# Designing a minibinder against a Rhodococcus protein

The target is a phosphopantetheine attachment site family protein from Rhodococcus sp. MTM3W5.2.

Target sequence: MAMNQDALENEIVGLLAANMSRNADELDAELRALGQEMPVDSLLSVELIVELEMRYGITIPINEDTADALRSVRLFAQLVGELIPAQRNSEESA

Starting binder: SYRREIERLKALIEELQQQVQQLQQQQQAGGKQQQKARKKAIKKLQKLIQVARFQLRQIRQEQKGDDDGSVADAALEEPESRIDELERELAALA

Predicted structure:
Amino acid sequence: MAMNQDALENEIVGLLAANMSRNADELDAELRALGQEMPVDSLLSVELIVELEMRYGITIPINEDTADALRSVRLFAQLVGELIPAQRNSEESA
Amino acid sequence: SYRREIERLKALIEELQQQVQQLQQQQQAGGKQQQKARKKAIKKLQKLIQVARFQLRQIRQEQKGDDDGSVADAALEEPESRIDELERELAALA
Repeated sequence: MAMNQDALENEIVGLLAANMSRNADELDAELRALGQEMPVDSLLSVELIVELEMRYGITIPINEDTADALRSVRLFAQLVGELIPAQRNSEESA
Repeated sequence: SYRREIERLKALIEELQQQVQQLQQQQQAGGKQQQKARKKAIKKLQKLIQVARFQLRQIRQEQKGDDDGSVADAALEEPESRIDELERELAALA
């Protein structure tokens, strides 16, 4: 059971906009026109990761899958949306 | 190629060191209202350490594919030692 993909995408764009001091609606339109490529470096990536970890109580691993997903808002939202139910189920099963 | 990647890793480590030093100074001068921001800053730095270790592992993997890995391993000894020290310093602040 995955989180709402569109809602996660919008949340990620909002976090990007806040960190870039830009309007979220304008950034969203720009990213959608450009195929949702994210302008990430190590610091911005960690800002996004930590905020989402805190909001959803998850751990986002630092590995090749996460690095690849951080190239795209869609992919990163998909990764986060899969992690939320997976780690909730793991906690209940342990 | 390895030299550029190692230089990027060293730049990340320098950024980590500056932020750990700022956090150390904040603890001595800061009040209780800053504890929530301090916990978030520590979490970000812990995640950045994971990013630095990930970058170091990627450089090592690329070196294994090449003919002279022993020279490149020597270049990574100092960065790895700095990451280890920063991780210990950050744990003491947590």

All structures and changes in binding described here were predicted by computer, not measured.

1. The takeaway for L12Y with V51A: predicted binding deteriorated sharply. On the binder's first helix, L12 had grazed target S42, while the larger tyrosine rested on target L43. On its second helix, V51 had sat against target I62, which alanine hardly reached, and binder K44 lost target V46. Thinner hydrophobic contact may have outweighed anything the tyrosine added.

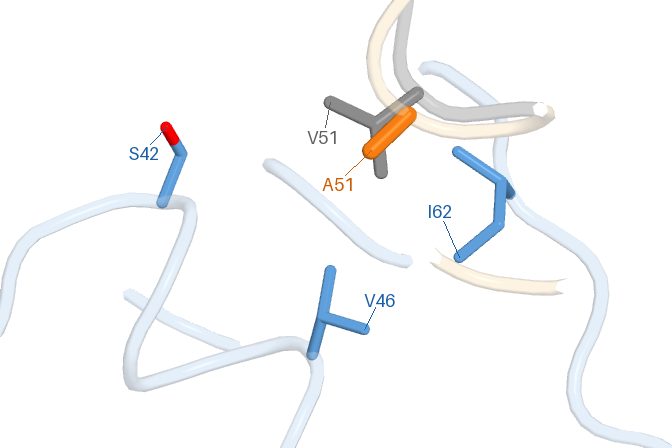
V51A beside target S42, V46 and I62, with the old side chain gray, the new one orange and target residues blue. In every panel, a dashed line is a polar contact in that particular model; the text goes by what most predictions agree on, which may be fewer bonds.

2. The E15Q and L48V variant was predicted to bind about as tightly as the baseline, the best design so far. Glutamine kept the first helix's contact with target L43, suggesting that a charge was unnecessary there. On the second helix, valine held target L43 and V46 but gave up S42, which binder L12 picked up. Binder K44 lost target V50. Neither change was kept.

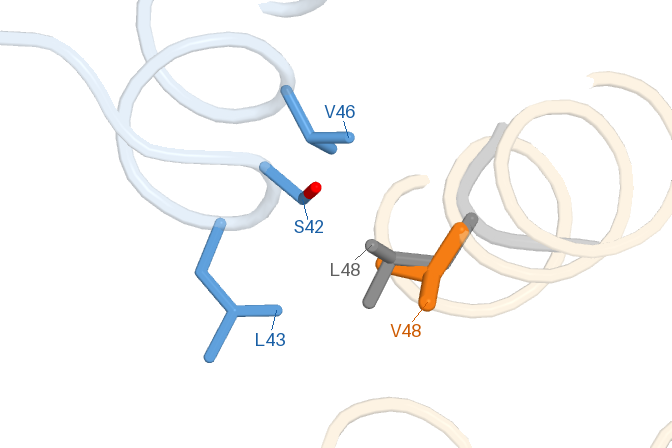
L48V with target S42, L43 and V46.

3. Following Q50I and F54L, both on the second helix, predicted affinity fell below the baseline's. Binder F54 had spread its ring across target I62, N63, E64 and A67, whereas leucine reached only I62. Isoleucine met target I62 as glutamine had, but binder V51 lost that contact. The ring's lost coverage was a plausible cause.

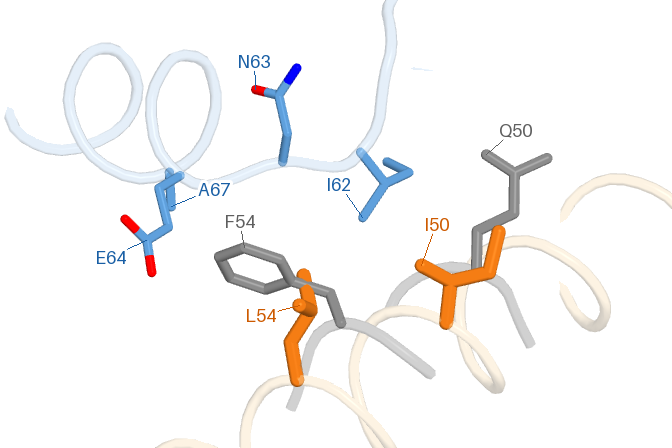
F54L and Q50I with target I62, N63, E64 and A67.

4. Set against the baseline, G31S with K43R was superior in predicted binding. Binder position 31, in a loop, had no lasting target contact either way. On the second helix, K43 had touched only target M54. Arginine also lay against target V50 and formed a salt bridge with E53, a likely benefit of its longer reach and broad charged tip. Both changes entered the baseline.

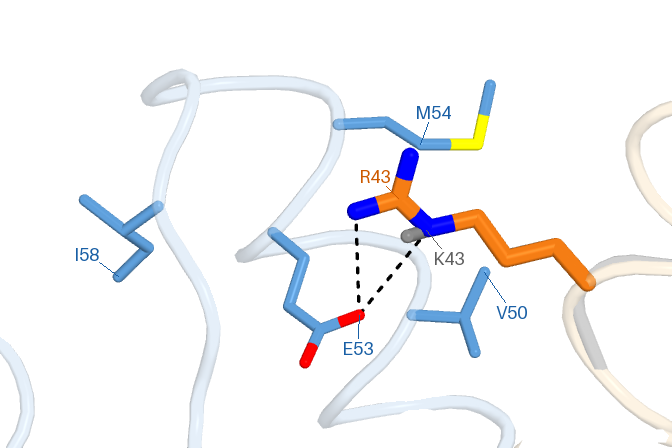
K43R with target V50, E53, M54 and I58.

5. As I read the prediction, K44T with L48V was a loss for binding. Binder K44 had laid its chain along target V46, E47 and V50 and paired its charge with E47. Short, neutral threonine lost the salt bridge and only skimmed the valines, while binder V48 let go of target L43. Since L48V had been tolerated in design 2, threonine was the likelier culprit.

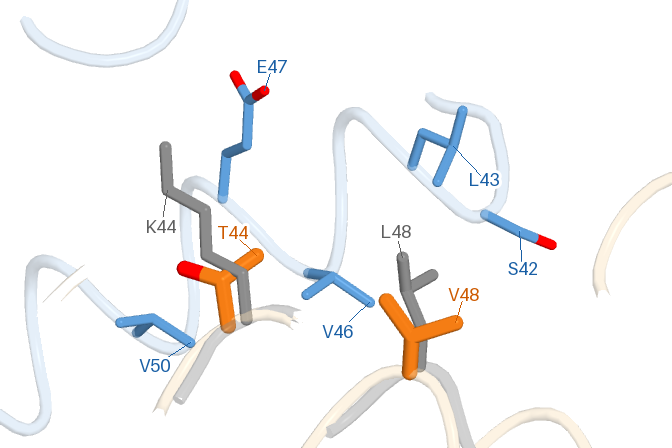
K44T and L48V with target S42, L43, V46, E47 and V50.

6. For L12E with Q58M, the upshot was weaker predicted binding. Methionine, on the second helix, made fuller contact with target E64, but glutamate lost leucine's light touch on target S42. The binder shifted, its E15 leaving target L43 and its Q55 losing a hydrogen bond to target S42. Binder E89 also came close to target E47, where like charges may have repelled.

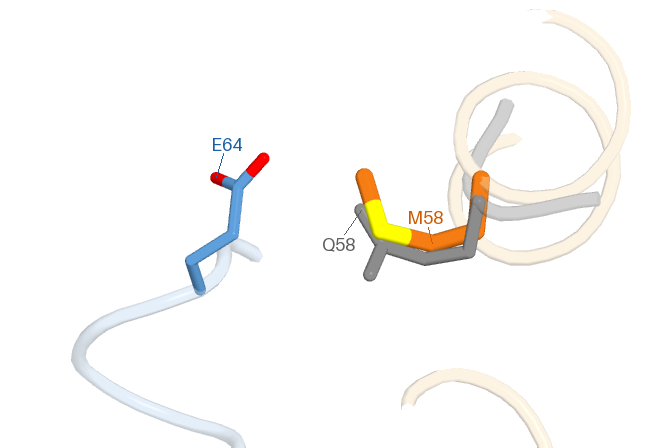
Q58M beside target E64.

7. The K40P and R43K variant was expected to bind less tightly than the baseline. On the second helix, K40 had formed a salt bridge with target E51 and leaned on M54; proline, which also tends to disrupt helices, did neither. Lysine at binder position 43 lost target E53 and M54 and only brushed V50. Both changes thus cost a salt bridge.

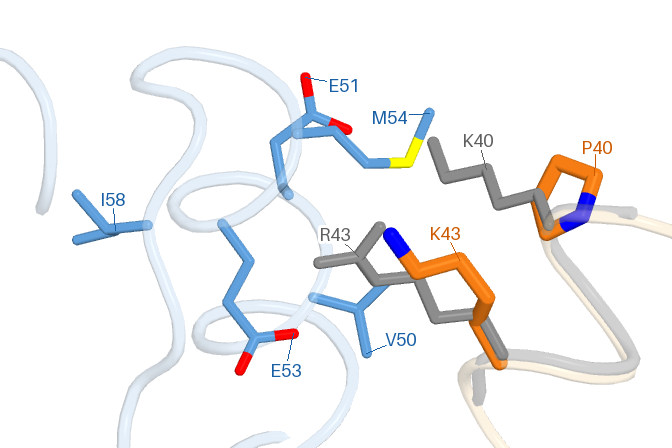
R43K and K40P with target V50, E51, E53, M54 and I58.

8. With K44R and F54M, computed affinity decreased. Arginine kept the salt bridge to target E47 and the contact with V46, but lost V50. Methionine retained only target N63 from the patch that phenylalanine had covered, suggesting that a flexible chain was a poor substitute for a flat ring.

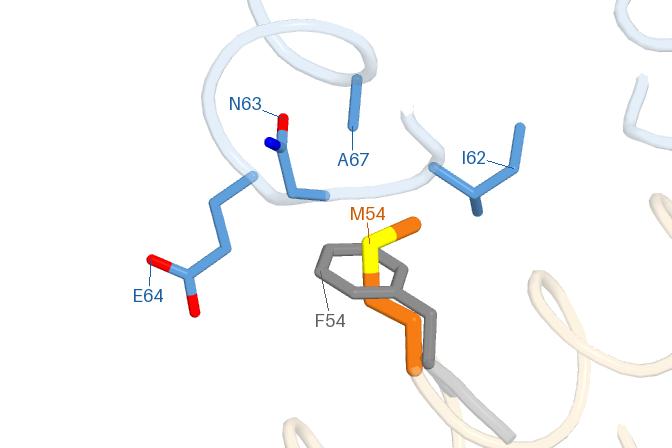
F54M with target I62, N63, E64 and A67.

9. Compared with the baseline, L48Q with F54E proved far inferior in modelled binding. Glutamine still met target L43 and V46, but brought a polar group to a greasy surface. Glutamate scarcely reached target I62 and put a negative charge where the ring had met target E64. Binder E15 and Q55 lost their contacts, and a new salt bridge from binder K40 to target E47 apparently could not compensate.

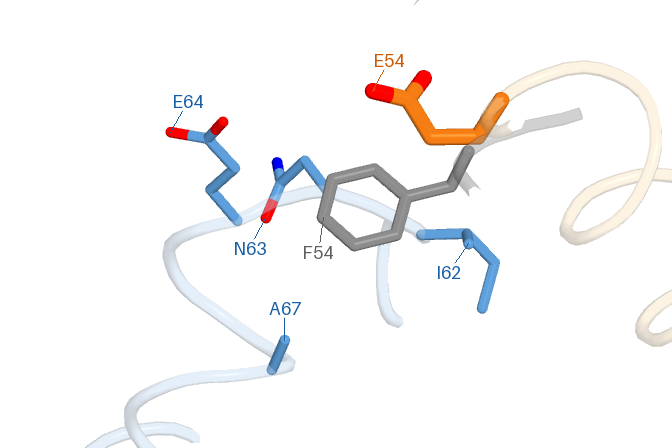
F54E with target I62, N63, E64 and A67.

10. To my eye, Q50E with A52L was a predicted gain for binding. On the second helix, glutamate touched target I62 just as glutamine had, and position 52 made no steady target contact before or after. Binder L12, however, settled against target S42 and L43. Leucine may have adjusted how the binder's helices fit together, but the contacts did not establish a cause. Both changes joined the baseline.

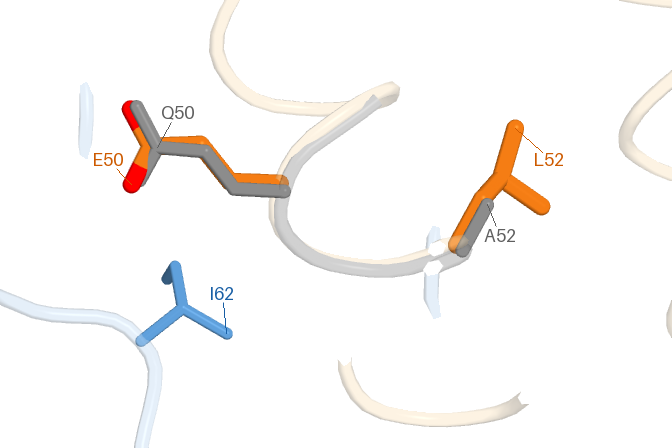
Q50E and A52L with target I62.

11. The verdict on K32G with K39L: predicted binding weakened. Neither of these second-helix positions had a stable target contact, before or after, so the contacts offered no explanation. Glycine might have loosened the helix, or removing positive charge might have reduced attraction to the acidic target.

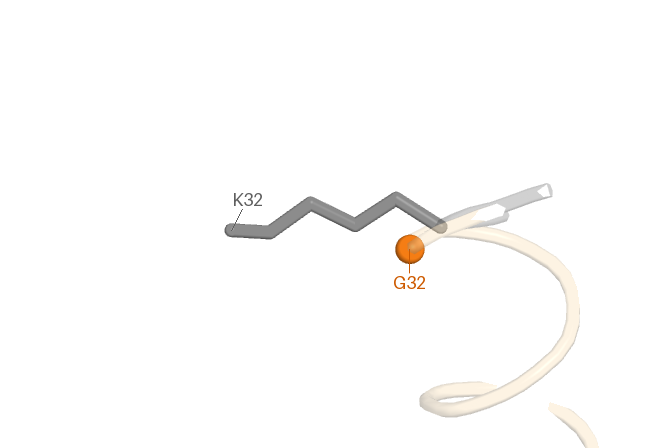
K32G, with no target residue close enough to be drawn.

12. The L12A and E15T variant was predicted to bind far less tightly than the baseline. Both shorter side chains lost the target: L12 had touched its S42 and L43, and E15 its L43. The binder moved and lost the hydrogen bond from its Q55. Its A75 backbone now hydrogen-bonded to target S42 and S45, and its L76 met target A67, but this arrangement seemed a poor replacement.

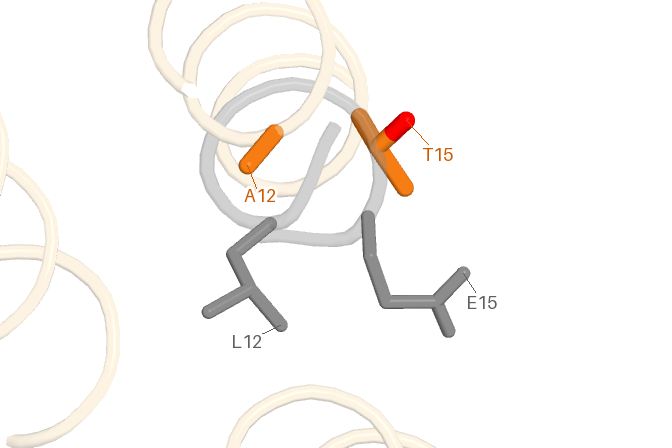
L12A and E15T, with the old binder laid onto the new pose and no target residue close enough to be drawn.

13. After K44R and R57L, predicted affinity dropped steeply. Arginine at 44 again kept the salt bridge to target E47, this time holding V50 but losing V46. Farther along the second helix, leucine lost R57's faint touch on target I62. Binder L12 and E15 also came away from the target, so the damage may have extended well beyond the changed sites.

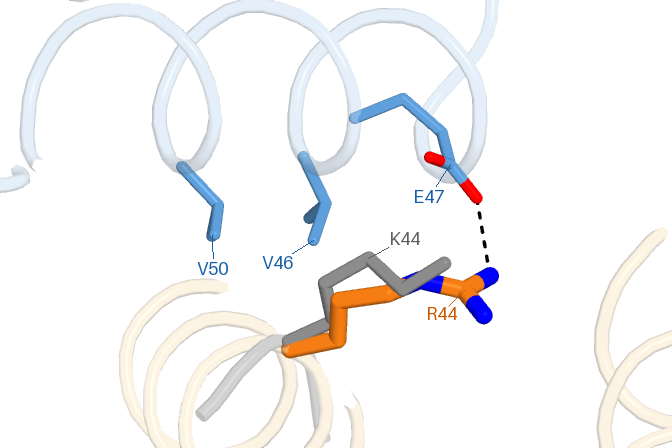
K44R with target V46, E47 and V50.

14. Next to the baseline, Q25A with G69D was essentially indistinguishable in predicted binding. These positions, on the binder's first and third helices, had no persistent target contact in either form, consistent with the outcome. The baseline stayed as it was.

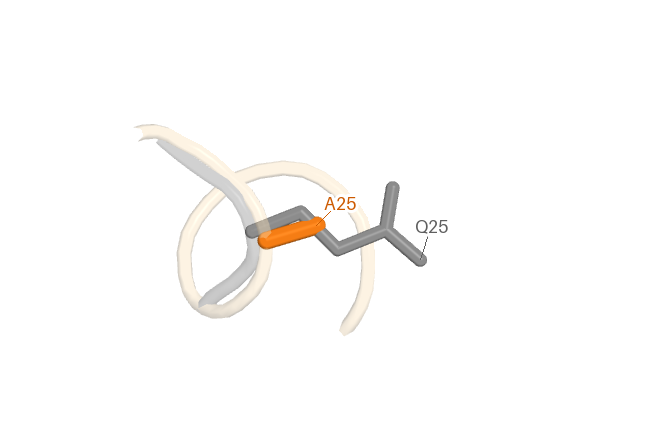
Q25A, with no target residue near enough to be drawn.

15. I would call K44V with E50I a predicted loss for binding. Valine touched target E47 and V50, but missed V46 and could not form lysine's salt bridge. Isoleucine kept the contact with target I62. Although binder V51 gained target V46, binder L12 and L48 lost target L43 and binder F54 lost target A67. Greasier side chains did not appear to make a snugger interface.

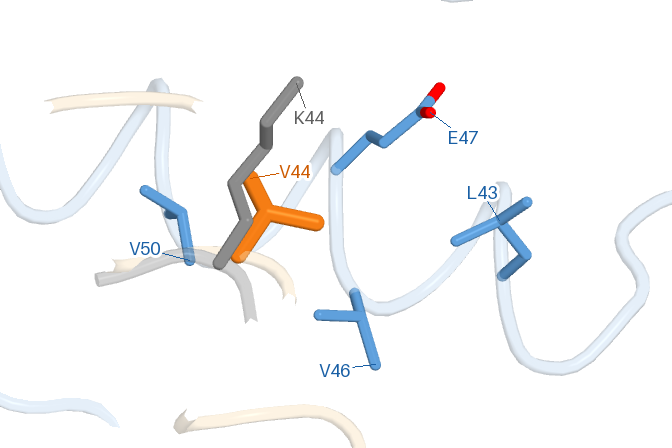
K44V with target L43, V46, E47 and V50.

16. The bottom line for L48M with Q55E: computed binding declined. Methionine added target S42 to leucine's contacts with L43 and V46, and glutamate preserved the second helix's hydrogen bond to S42. Yet binder L12 lost target S42 and binder E15 lost target L43. The longer methionine may have crowded the first helix, or the added negative charge may have been unwelcome.

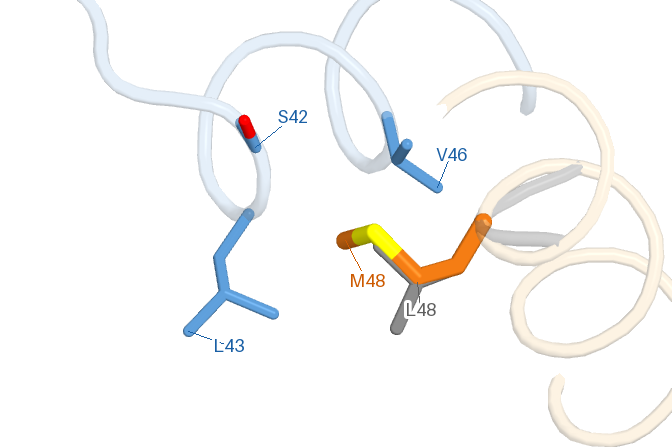
L48M with target S42, L43 and V46.

17. The E50Q and F54V variant was expected to bind much more weakly than the baseline. Glutamine maintained the contact with target I62, but valine only grazed that residue and abandoned target N63, E64 and A67. Losing the ring was again the likelier explanation, though reversing Q50E could have contributed.

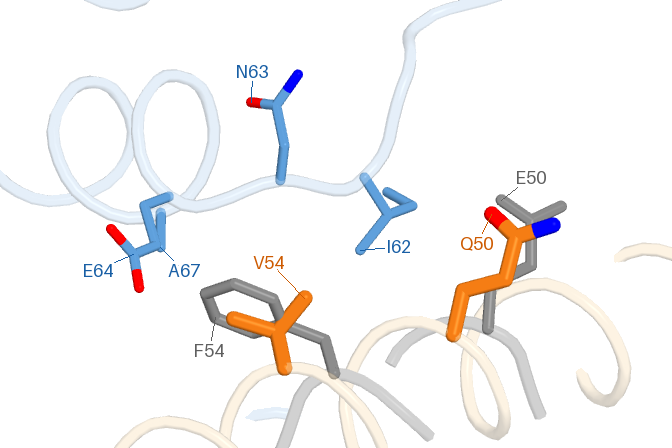
F54V and E50Q with target I62, N63, E64 and A67.

18. With E15D and R43M, modelled affinity fell far below the baseline's. Methionine preserved arginine's contacts with target V50 and M54 but lost the salt bridge to E53. Aspartate, a carbon shorter than glutamate, no longer reached target L43. The binder shifted, its L12 and L48 also leaving target L43, suggesting that both charge and reach mattered.

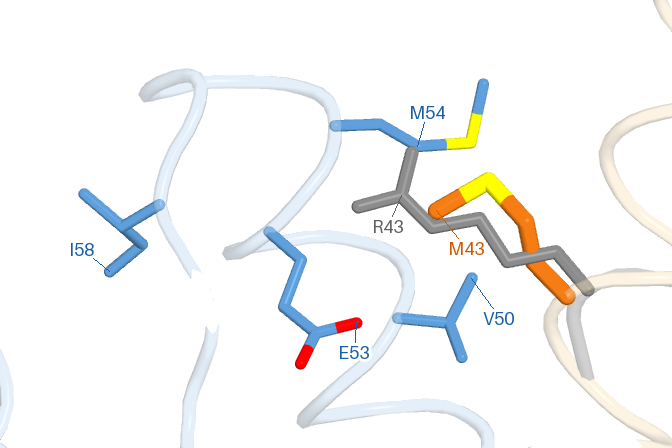
R43M with target V50, E53, M54 and I58.

Design 10 was the best overall, carrying G31S, K43R, Q50E and A52L. It had a confidently modelled interface and was predicted to bind better than the starting binder.

Final binder: SYRREIERLKALIEELQQQVQQLQQQQQAGSKQQQKARKKAIRKLQKLIEVLRFQLRQIRQEQKGDDDGSVADAALEEPESRIDELERELAALA

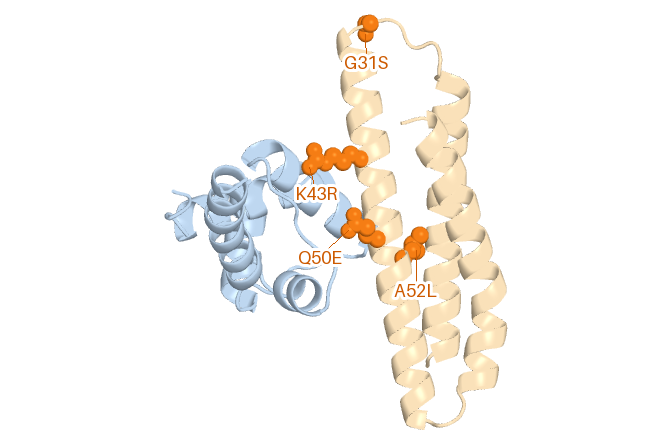
The final complex, with the target pale blue, the binder pale orange and side chains that differ from the start shown as orange spheres.

Changes always came in pairs, so lessons about single positions remain inferences. Above all, the predictions favored long, positively charged side chains on the binder's second helix. Binder K40, R43 and K44 paired with target E51, E53 and E47, respectively, while lying across the hydrophobic strip of target V46, V50 and M54. Arginine was favored at binder position 43, but lysine at 44. Binder K47, never varied, also paired with target E53 and hydrogen-bonded to the backbone of target I60.

Around target I62, the predictions favored phenylalanine at binder position 54, with valine at 51 and glutamate at 50. Every design that replaced the ring fared worse. Around target S42 and L43, they favored leucine at binder position 12, glutamate or glutamine at 15, a compact hydrophobic residue at 48 and glutamine's hydrogen bond at 55. They argued against removing the positive charges, trading away the ring, or shortening the first-helix side chains that reach target L43.